Q: What is the target?

A: It is an alkyl sulfatase C-terminal domain-containing protein from Kocuria turfanensis, possibly just one domain of it. Every structure and outcome here is a model's prediction, not a laboratory measurement.

Q: The target sequence is: MLAQLTPDQLFDALAVRVDGPRCWHEHLVLELDLTDTGARYRLELRNGVLTHTVAAPGARADAVLHLPAAALPRIAGTVADPAALTAAGVVVDGDVGAVGRLLAALEAPDPGFAIVTP

The starting design, a 93-residue minibinder, is: DDEVFDEFEEMIEEIGKKMDPKEYKKLKKKFRILKKKLKKYPELEEDFVKLMKVLRKIFKKNPNAFEKIAKKLNKTIKKYLKYLEKIEEEEEQ

Co-folded model of the target and the binder:
């Protein structure tokens, strides 16, 4: 059974998976709206680095993803396929292409790479 | 500013205690070269620092993952150096 990760840990895991050569010229801002908890996060890909913060009210994003918190691990498991997010119940407002470009920048998950809470 | 890179060097040294000495020397040398080159590109330096902070956070919470962190560090530094080489070539034209 996989350990449950907090959103912060999941986003750090995504950051480790970014492959700079795929995305050096990308500057993408995605907002994640956790529809069941009300939490909102801002993910920014710039210079081959993915960072995250709590989303500021009124901040601009290329796309907004609406999903229940339970679907967050689905984003971490998806490889370059925005259609899989739609099938998992993620609703995308805005530039779907930006979502695809972010997912395309990620290496496959490494099951042996331990991002584990103590 | 140099304080943040000192923290990264400290992490690399701690990982290095558990690494093959030849691999540690290569990692340390590449990091030093990258640190020097990044000073010409402040925005890229800023984003690299953010990535290094993520790796440091992961290492502090799970030091037993040092082999995978070392591998990610090597790969990341190599890719940044290649990218900077490309940028430098474009500037010379």
């Amino acid at each position: 059974m996989l350990a449950q990760l907090t959103p912060d840990q999941l986003f750090d895991a995504l950051a480790v998976r970014v492959d700079g050569p795929r995305c050096w010229h990308e500057h993408l801002v995605l907002e994640l709206d956790l529809t069941d908890t009300g939490a909102r996060y801002r993910l920014e890909l710039r210079n081959g680095v993915l960072t995250h913060t709590v989303a500021a009210p009124g901040a601009r994003a290329d796309a907004v993803l609406h999903l229940p918190a339970a679907a967050l691990p689905r984003i971490a498991g998806t490889v370059a396929d925005p259609a899989a997010l739609t099938a998992a119940g993620v609703v995308v407002d805005g530039d779907v292409g930006a979502v695809g470009r972010l997912l395309a920048a990620l290496e496959a998950p490494d099951p042996g790479f331990a991002i584990v809470t103590p | 500013d140099d304080e943040v890179f000192d923290e990264f060097e400290e992490m690399i040294e701690e990982i290095g205690k558990k690494m093959d000495p030849k691999e540690y020397k290569k990692l340390k040398k590449k990091f030093r070269i990258l640190k020097k080159k990044l000073k010409k590109y402040p925005e890229l330096e800023e984003d690299f620092v953010k990535l290094m902070k993520v790796l440091r956070k992961i290492f502090k919470k799970n030091p037993n993952a040092f082999e995978k962190i070392a591998k990610k560090l090597n790969k990341t530094i190599k890719k940044y150096l290649k990218y900077l080489e490309k940028i430098e070539e474009e500037e010379e034209q």

Where is the site?

A: It spans the target's helical residues from D8 to P21, W24 in a loop, the strands and turn from R46 to T51, and the tail from E107 to P118. The binder faces it with helices 3 and 4 and the loop between them.

Q: The first round swaps binder I58, which rests on target I115 from helix 3. Is I58V predicted to compromise recognition?

A: Yes, predicted recognition suffers. V58 meets target V116 instead. Valine is one carbon shorter and probably fills the space beside the tail less well.

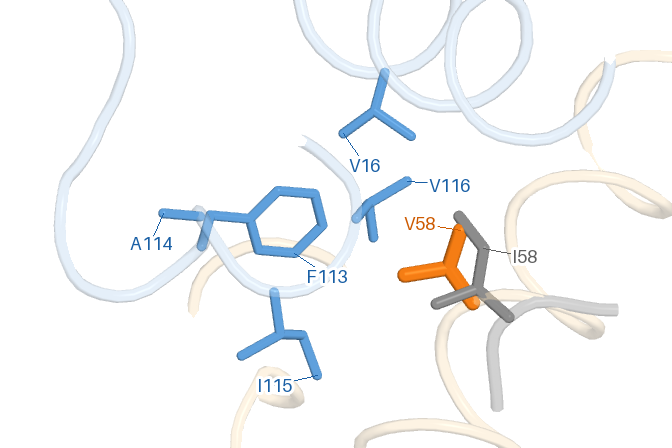
I58V near target F113, I115 and V116, with the old side chain gray, the new one orange and target residues blue. Dashes in these pictures mark polar contacts in a single prediction; a bond that most other predictions lack is treated as absent in the text.

Q: In helix 3, binder E46 forms a salt bridge with target R46, and binder L51 lies against target V49. Would E46I/L51E make the binder better?

A: Probably not; it looks far worse. The model cannot place the binder confidently. Losing a charge pair and putting an acid against a hydrophobic residue could both hurt, but their effects cannot be separated.

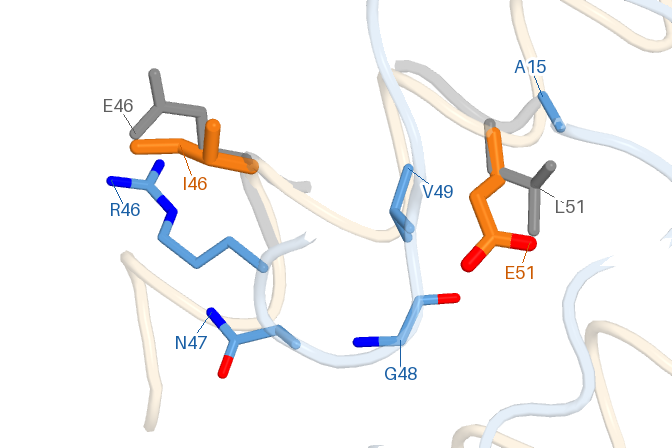
E46I/L51E laid onto the earlier design's pose, near target R46, N47 and V49.

Q: Starting from those same contacts with target R46 and V49, describe the change in predicted affinity from E46N/L51Y.

A: Predicted affinity falls sharply. Y51 still touches target V49, but N46 finds no lasting partner, and binder E43 also lets go of target R46. Lost charge pairing or the bulkier tyrosine may be responsible.

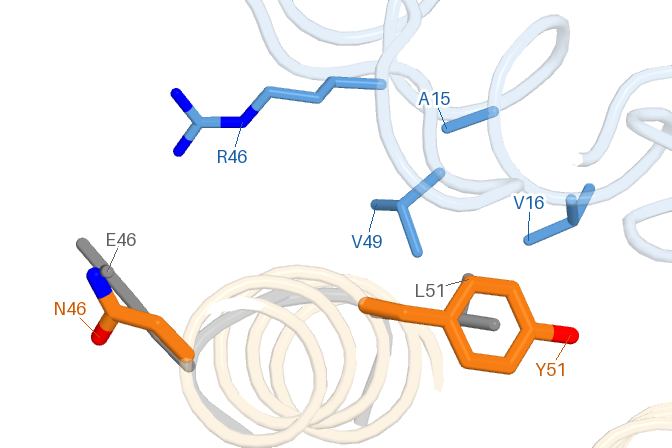
E46N/L51Y near target A15, R46 and V49.

Q: Binder V54, in helix 3, touches target D12. Does V54I weaken the modelled interaction?

A: No, the modelled interaction tightens, and this becomes the running best. I54 keeps target D12 and also reaches A15, so the extra carbon probably fills a small gap against the target helix. The gain comes even though binder K68 loses its salt bridge to target D110.

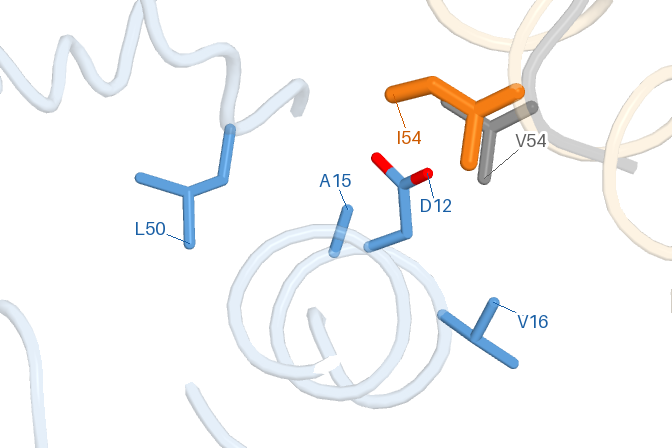
V54I near target D12, A15 and V16.

Q: Binder K72, in helix 4, lies against target V16 and hydrogen-bonds to its backbone. Is K72Q predicted to strengthen or weaken binding?

A: It is predicted to weaken it greatly. Q72 only grazes target V16 and D110. Lysine's long stem and positive tip probably suit the backbone carbonyls here better than a shorter, neutral amide does.

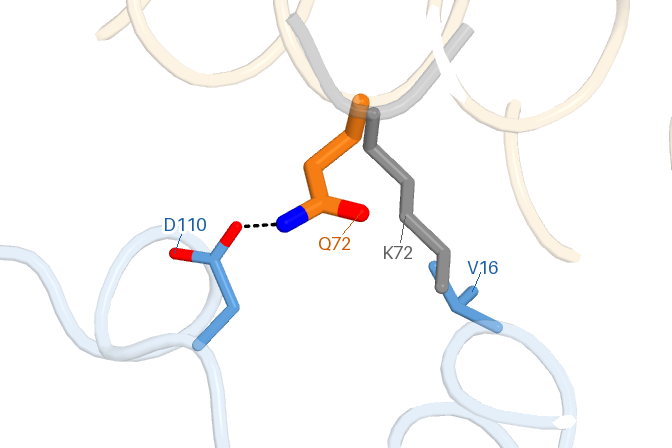
K72Q near target V16 and D110, with the old binder laid onto the new pose.

Q: Further along helix 4, binder Y83 leans on target W24. Does Y83K lose predicted affinity?

A: Yes, a great deal of predicted affinity is lost. K83 still touches W24, but a flexible chain is probably a poor substitute for tyrosine's broad ring against tryptophan. Binder E43 also loses target R46.

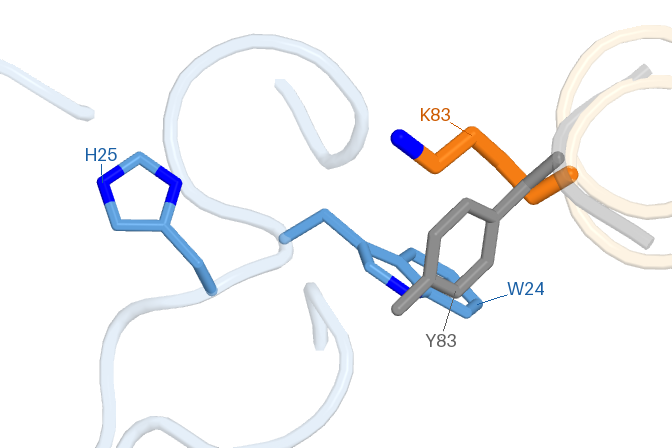
Y83K near target W24 and H25.

Q: Back at binder L51, against target V49, is L51G expected to compromise recognition?

A: Yes, predicted recognition is badly compromised, and no reliable binding arrangement emerges. Glycine removes the hydrophobic side chain and may also loosen helix 3. This lone swap suggests that leucine matters here.

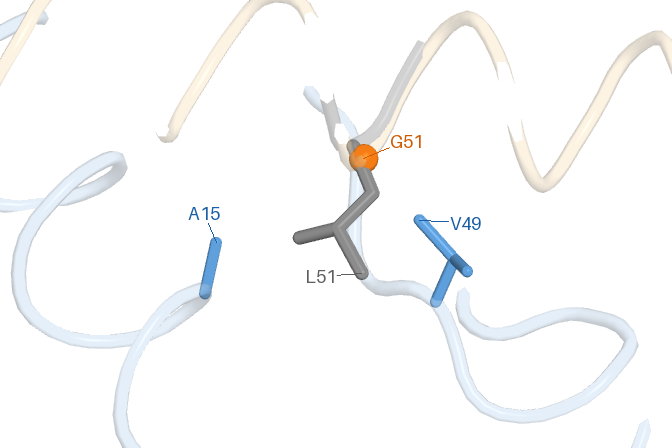
L51G near target A15 and V49.

Q: In helix 4, binder K68 touches target G112 and F113 and hydrogen-bonds to the G112 backbone, while K75 just brushes target E107. Would K68V/K75H make the binder better?

A: Probably not; it looks far worse. V68 touches target G112, F113 and V116 without the backbone bond, and H75 hydrogen-bonds to target E107. Binder I58 shifts from target I115 to F113. Shortening both lysines may disturb how the tail sits, though neither swap can be singled out.

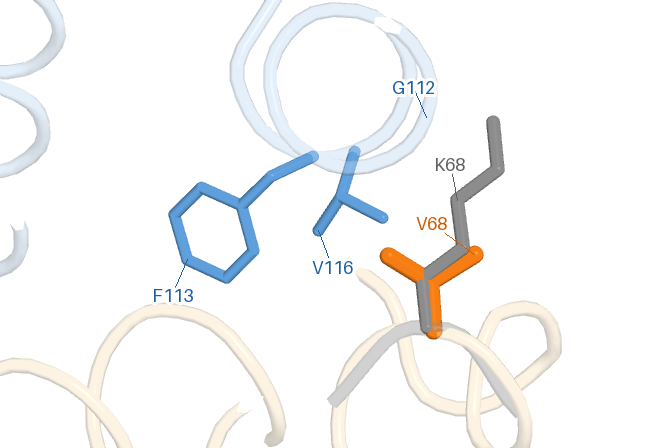
K68V near target G112, F113 and V116, with the old binder laid onto the new pose.

Q: Binder D47, in helix 3, pairs with target R46, hydrogen-bonds to N47 and touches V49. Binder Y83 rests on target W24. Describe the change in predicted affinity from D47V/Y83F.

A: Predicted affinity falls steeply, and the binder's placement becomes uncertain. Valine cannot make aspartate's polar bonds, which is a plausible cause, but the lost tyrosine hydroxyl could also matter.

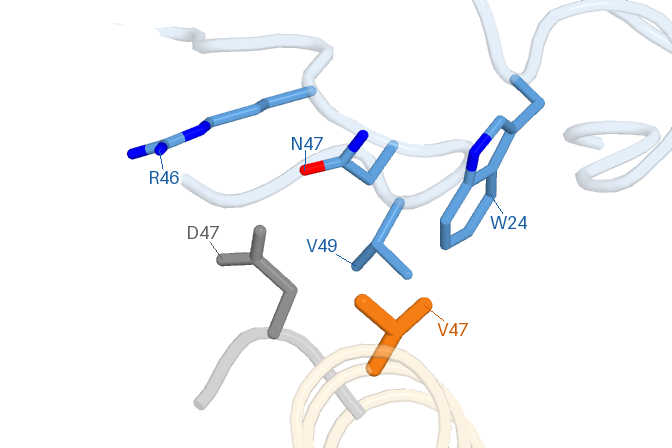
D47V near target W24, R46, N47 and V49.

Q: Binder E46 pairs with target R46, while binder K50 touches target T51 and sits near the like charge of R46. Does E46R/K50M weaken the modelled interaction?

A: Yes, it weakens the modelled interaction considerably. M50 keeps target T51 and removes one repulsion, but the binder's new arginine creates another with target R46, where there had been attraction. That reversal probably costs the most, though neither swap is tested alone.

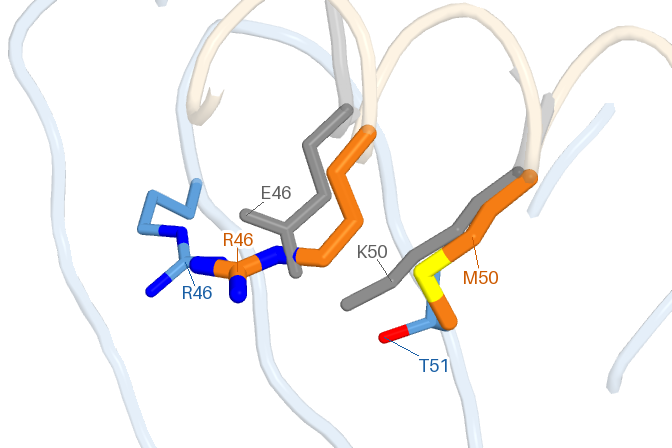
E46R/K50M near target R46 and T51.

Q: Binder I54 touches target D12 and A15, and binder K72 bonds to the backbone of target V16. Is I54T/K72Q predicted to strengthen or weaken binding?

A: It is predicted to weaken it greatly. The smaller, polar T54 keeps D12 but loses A15, and Q72 bonds to the backbone of target V18 instead. K72Q already fares badly alone, so threonine's share is unclear.

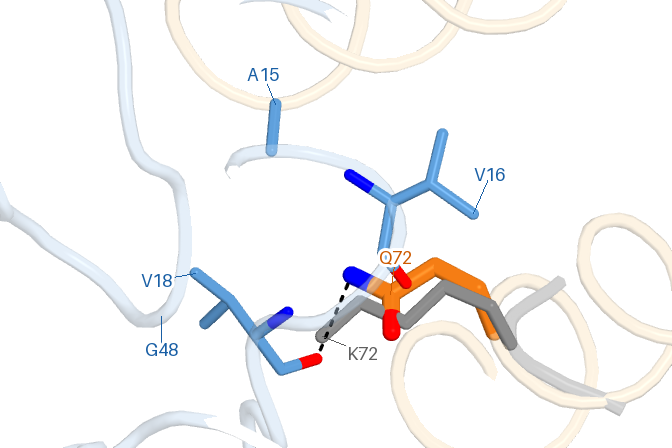
K72Q near target A15, V16 and V18, with the old binder laid onto the new pose.

Q: Binder K71, in helix 4, has no stable contact with the target, and Y83 lies on target W24. Does K71F/Y83H lose predicted affinity?

A: Yes, the predicted loss is large. F71 finds no partner either. H83 stays on W24, but binder Y80 loses its hydrogen bond to the backbone of target N47. The smaller ring may support this region less well, although K71F could contribute.

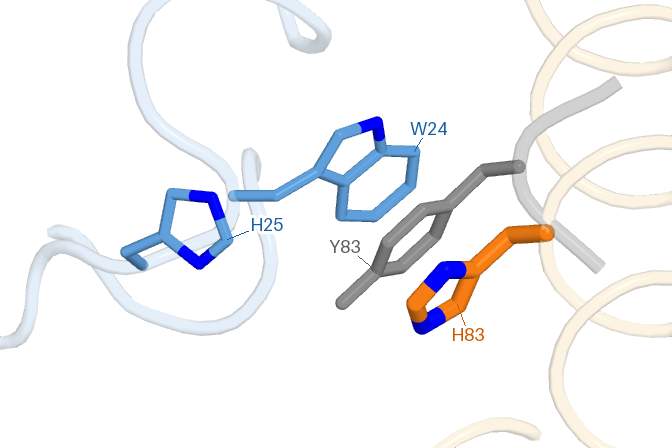
Y83H near target W24 and H25.

Q: Binder K68 bonds to the backbone of target G112 and lies along F113. Is K68L on its own predicted to compromise recognition?

A: Yes, predicted recognition suffers severely. L68 keeps no consistent contact, and binder I58 loses target I115. The tail seems to need lysine's reach and polar tip more than a branched hydrophobic group.

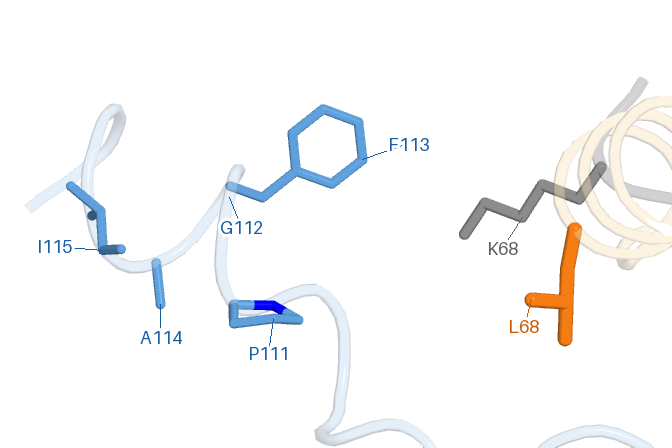
K68L near target G112, F113 and I115.

Q: Binder M19, in a loop, makes no lasting target contact. Binder K79, in helix 4, forms salt bridges with target D19 and E107 and touches P21. Would M19L/K79M make the binder better?

A: Probably, yes; it looks better and becomes the running best, with V54I retained. L19 stays off the interface, while M79 settles against target G20, P21 and W24. Binder K68 regains its salt bridge to target D110, and binder K61 bonds to the backbone of target P118. Methionine probably suits the nonpolar patch well enough to offset the lost salt bridges, but M19L may also help indirectly.

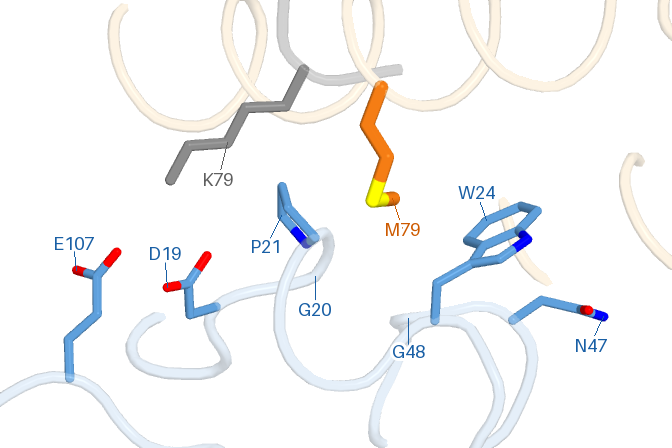
K79M near target D19, G20, P21, W24 and E107.

Q: Binder I58 now touches target I115 and V116, and binder K72 bonds to the backbones of target V16 and V18. Describe the change in predicted affinity from I58V/K72Q.

A: Predicted affinity falls. V58 leaves the tail and only skims target D12 and V16, while Q72 keeps just the V18 bond. Both swaps also fare poorly alone, which suggests that each position needs its longer side chain.

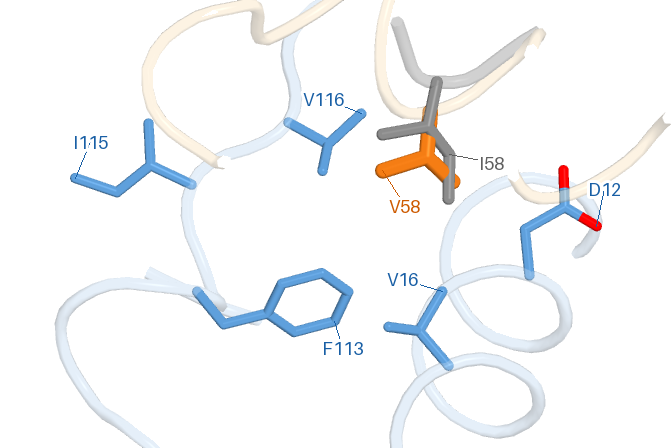
I58V near target D12, V16, I115 and V116.

Q: Binder K57, in helix 3, forms salt bridges with target D8 and D12, and A65, in the following loop, touches target I115. Does K57H/A65L weaken the modelled interaction?

A: Yes, it weakens the modelled interaction greatly. H57 holds neither acid, and L65 meets target F113 instead. Binder K61 and N62 lose their bonds to the tail's backbone. Lost charge, crowding by leucine or both could explain it.

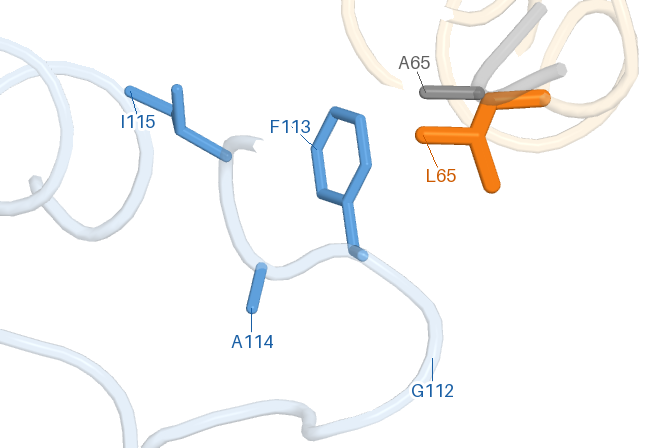
A65L near target F113, A114 and I115.

Q: Binder K68 now pairs with target D110 and lies against F113 and I115. Is K68Y predicted to strengthen or weaken binding?

A: It is predicted to weaken it. Y68 touches target V16, D110 and F113 but cannot form the salt bridge, and binder I58 and K61 lose contacts with the tail. As with valine and leucine, nonpolar surface does not seem to replace a flexible, charged chain.

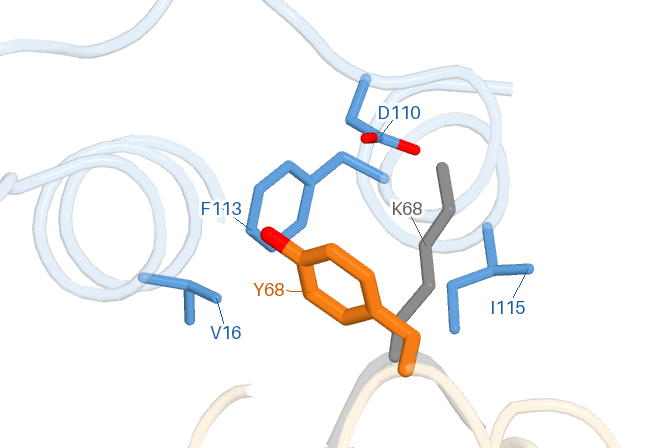
K68Y near target V16, D110, F113 and I115.

Q: Binder K72 still bonds to the backbones of target V16 and V18. Does K72E lose predicted affinity?

A: Yes, much predicted affinity is lost. E72 makes only glancing contact with V16. Glutamate cannot donate hydrogen bonds to carbonyls, and together with the glutamine results this points to a need for a long, positive donor.

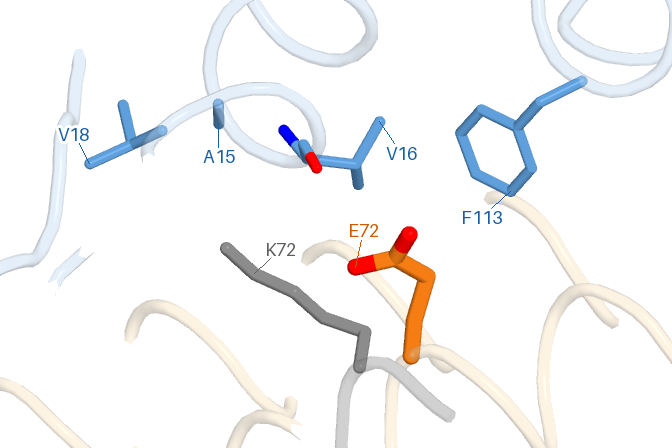
K72E near target A15, V16 and V18.

Q: Binder K57 bridges target D8 and D12. Is K57A expected to compromise recognition?

A: Yes, predicted recognition is strongly compromised. A57 has no steady partner, and binder K61 loses its bond to target P118. With no other swap present, the missing salt bridges are the likely cause.

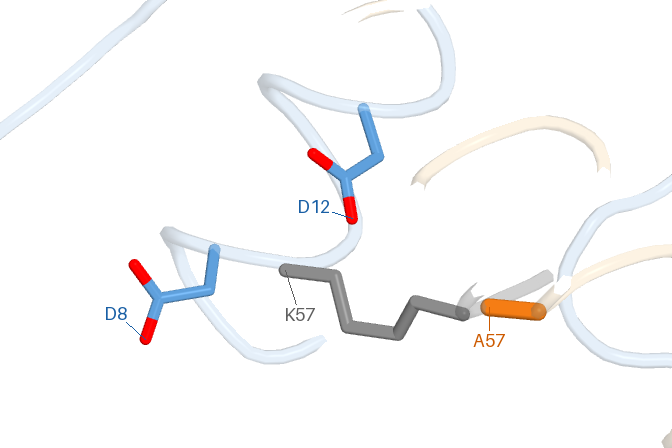
K57A near target D8 and D12.

Q: Which design is best overall?

A: It is the one carrying M19L/V54I/K79M. Its modelled interface is confident, and it is predicted to be far better than the start.

Its sequence is: DDEVFDEFEEMIEEIGKKLDPKEYKKLKKKFRILKKKLKKYPELEEDFVKLMKILRKIFKKNPNAFEKIAKKLNKTIKMYLKYLEKIEEEEEQ

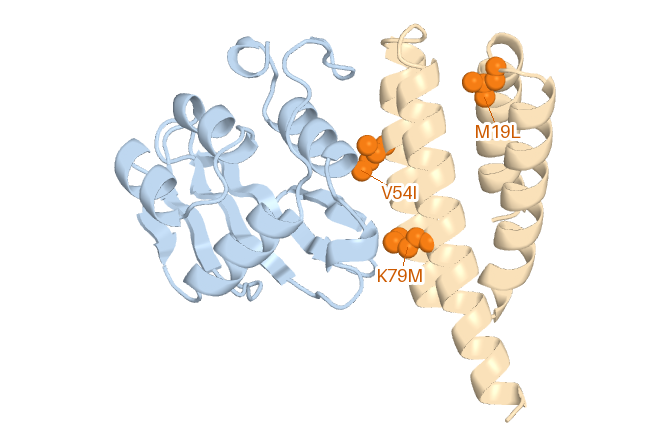
The final complex, with the target pale blue, the binder pale orange and side chains that differ from the start as orange spheres.

Q: What does this target want from a binder?

A: The predictions favor hydrophobic side chains of the right size: binder L51 against target V49, I54 against the target helix at D12, and I58 against target I115 and V116. Near target W24, they favor keeping binder Y83, with the unvaried Y80 alongside. They also favor M79 against target P21 and W24, though it appears only together with M19L.

Among the polar contacts, they favor lysine at binder position 57 for target D8 and D12, at 68 for the tail near D110 and F113, and at 72 for the V16 and V18 backbone. Acids at binder positions 46 and 47 appear to suit target R46, on evidence from paired swaps only.

They argue against shrinking the hydrophobic residues, replacing those three lysines, or putting an arginine at binder position 46. The modelled gains come with a modestly larger or less polar side chain beside a nonpolar patch, with those lysines and acids left in place.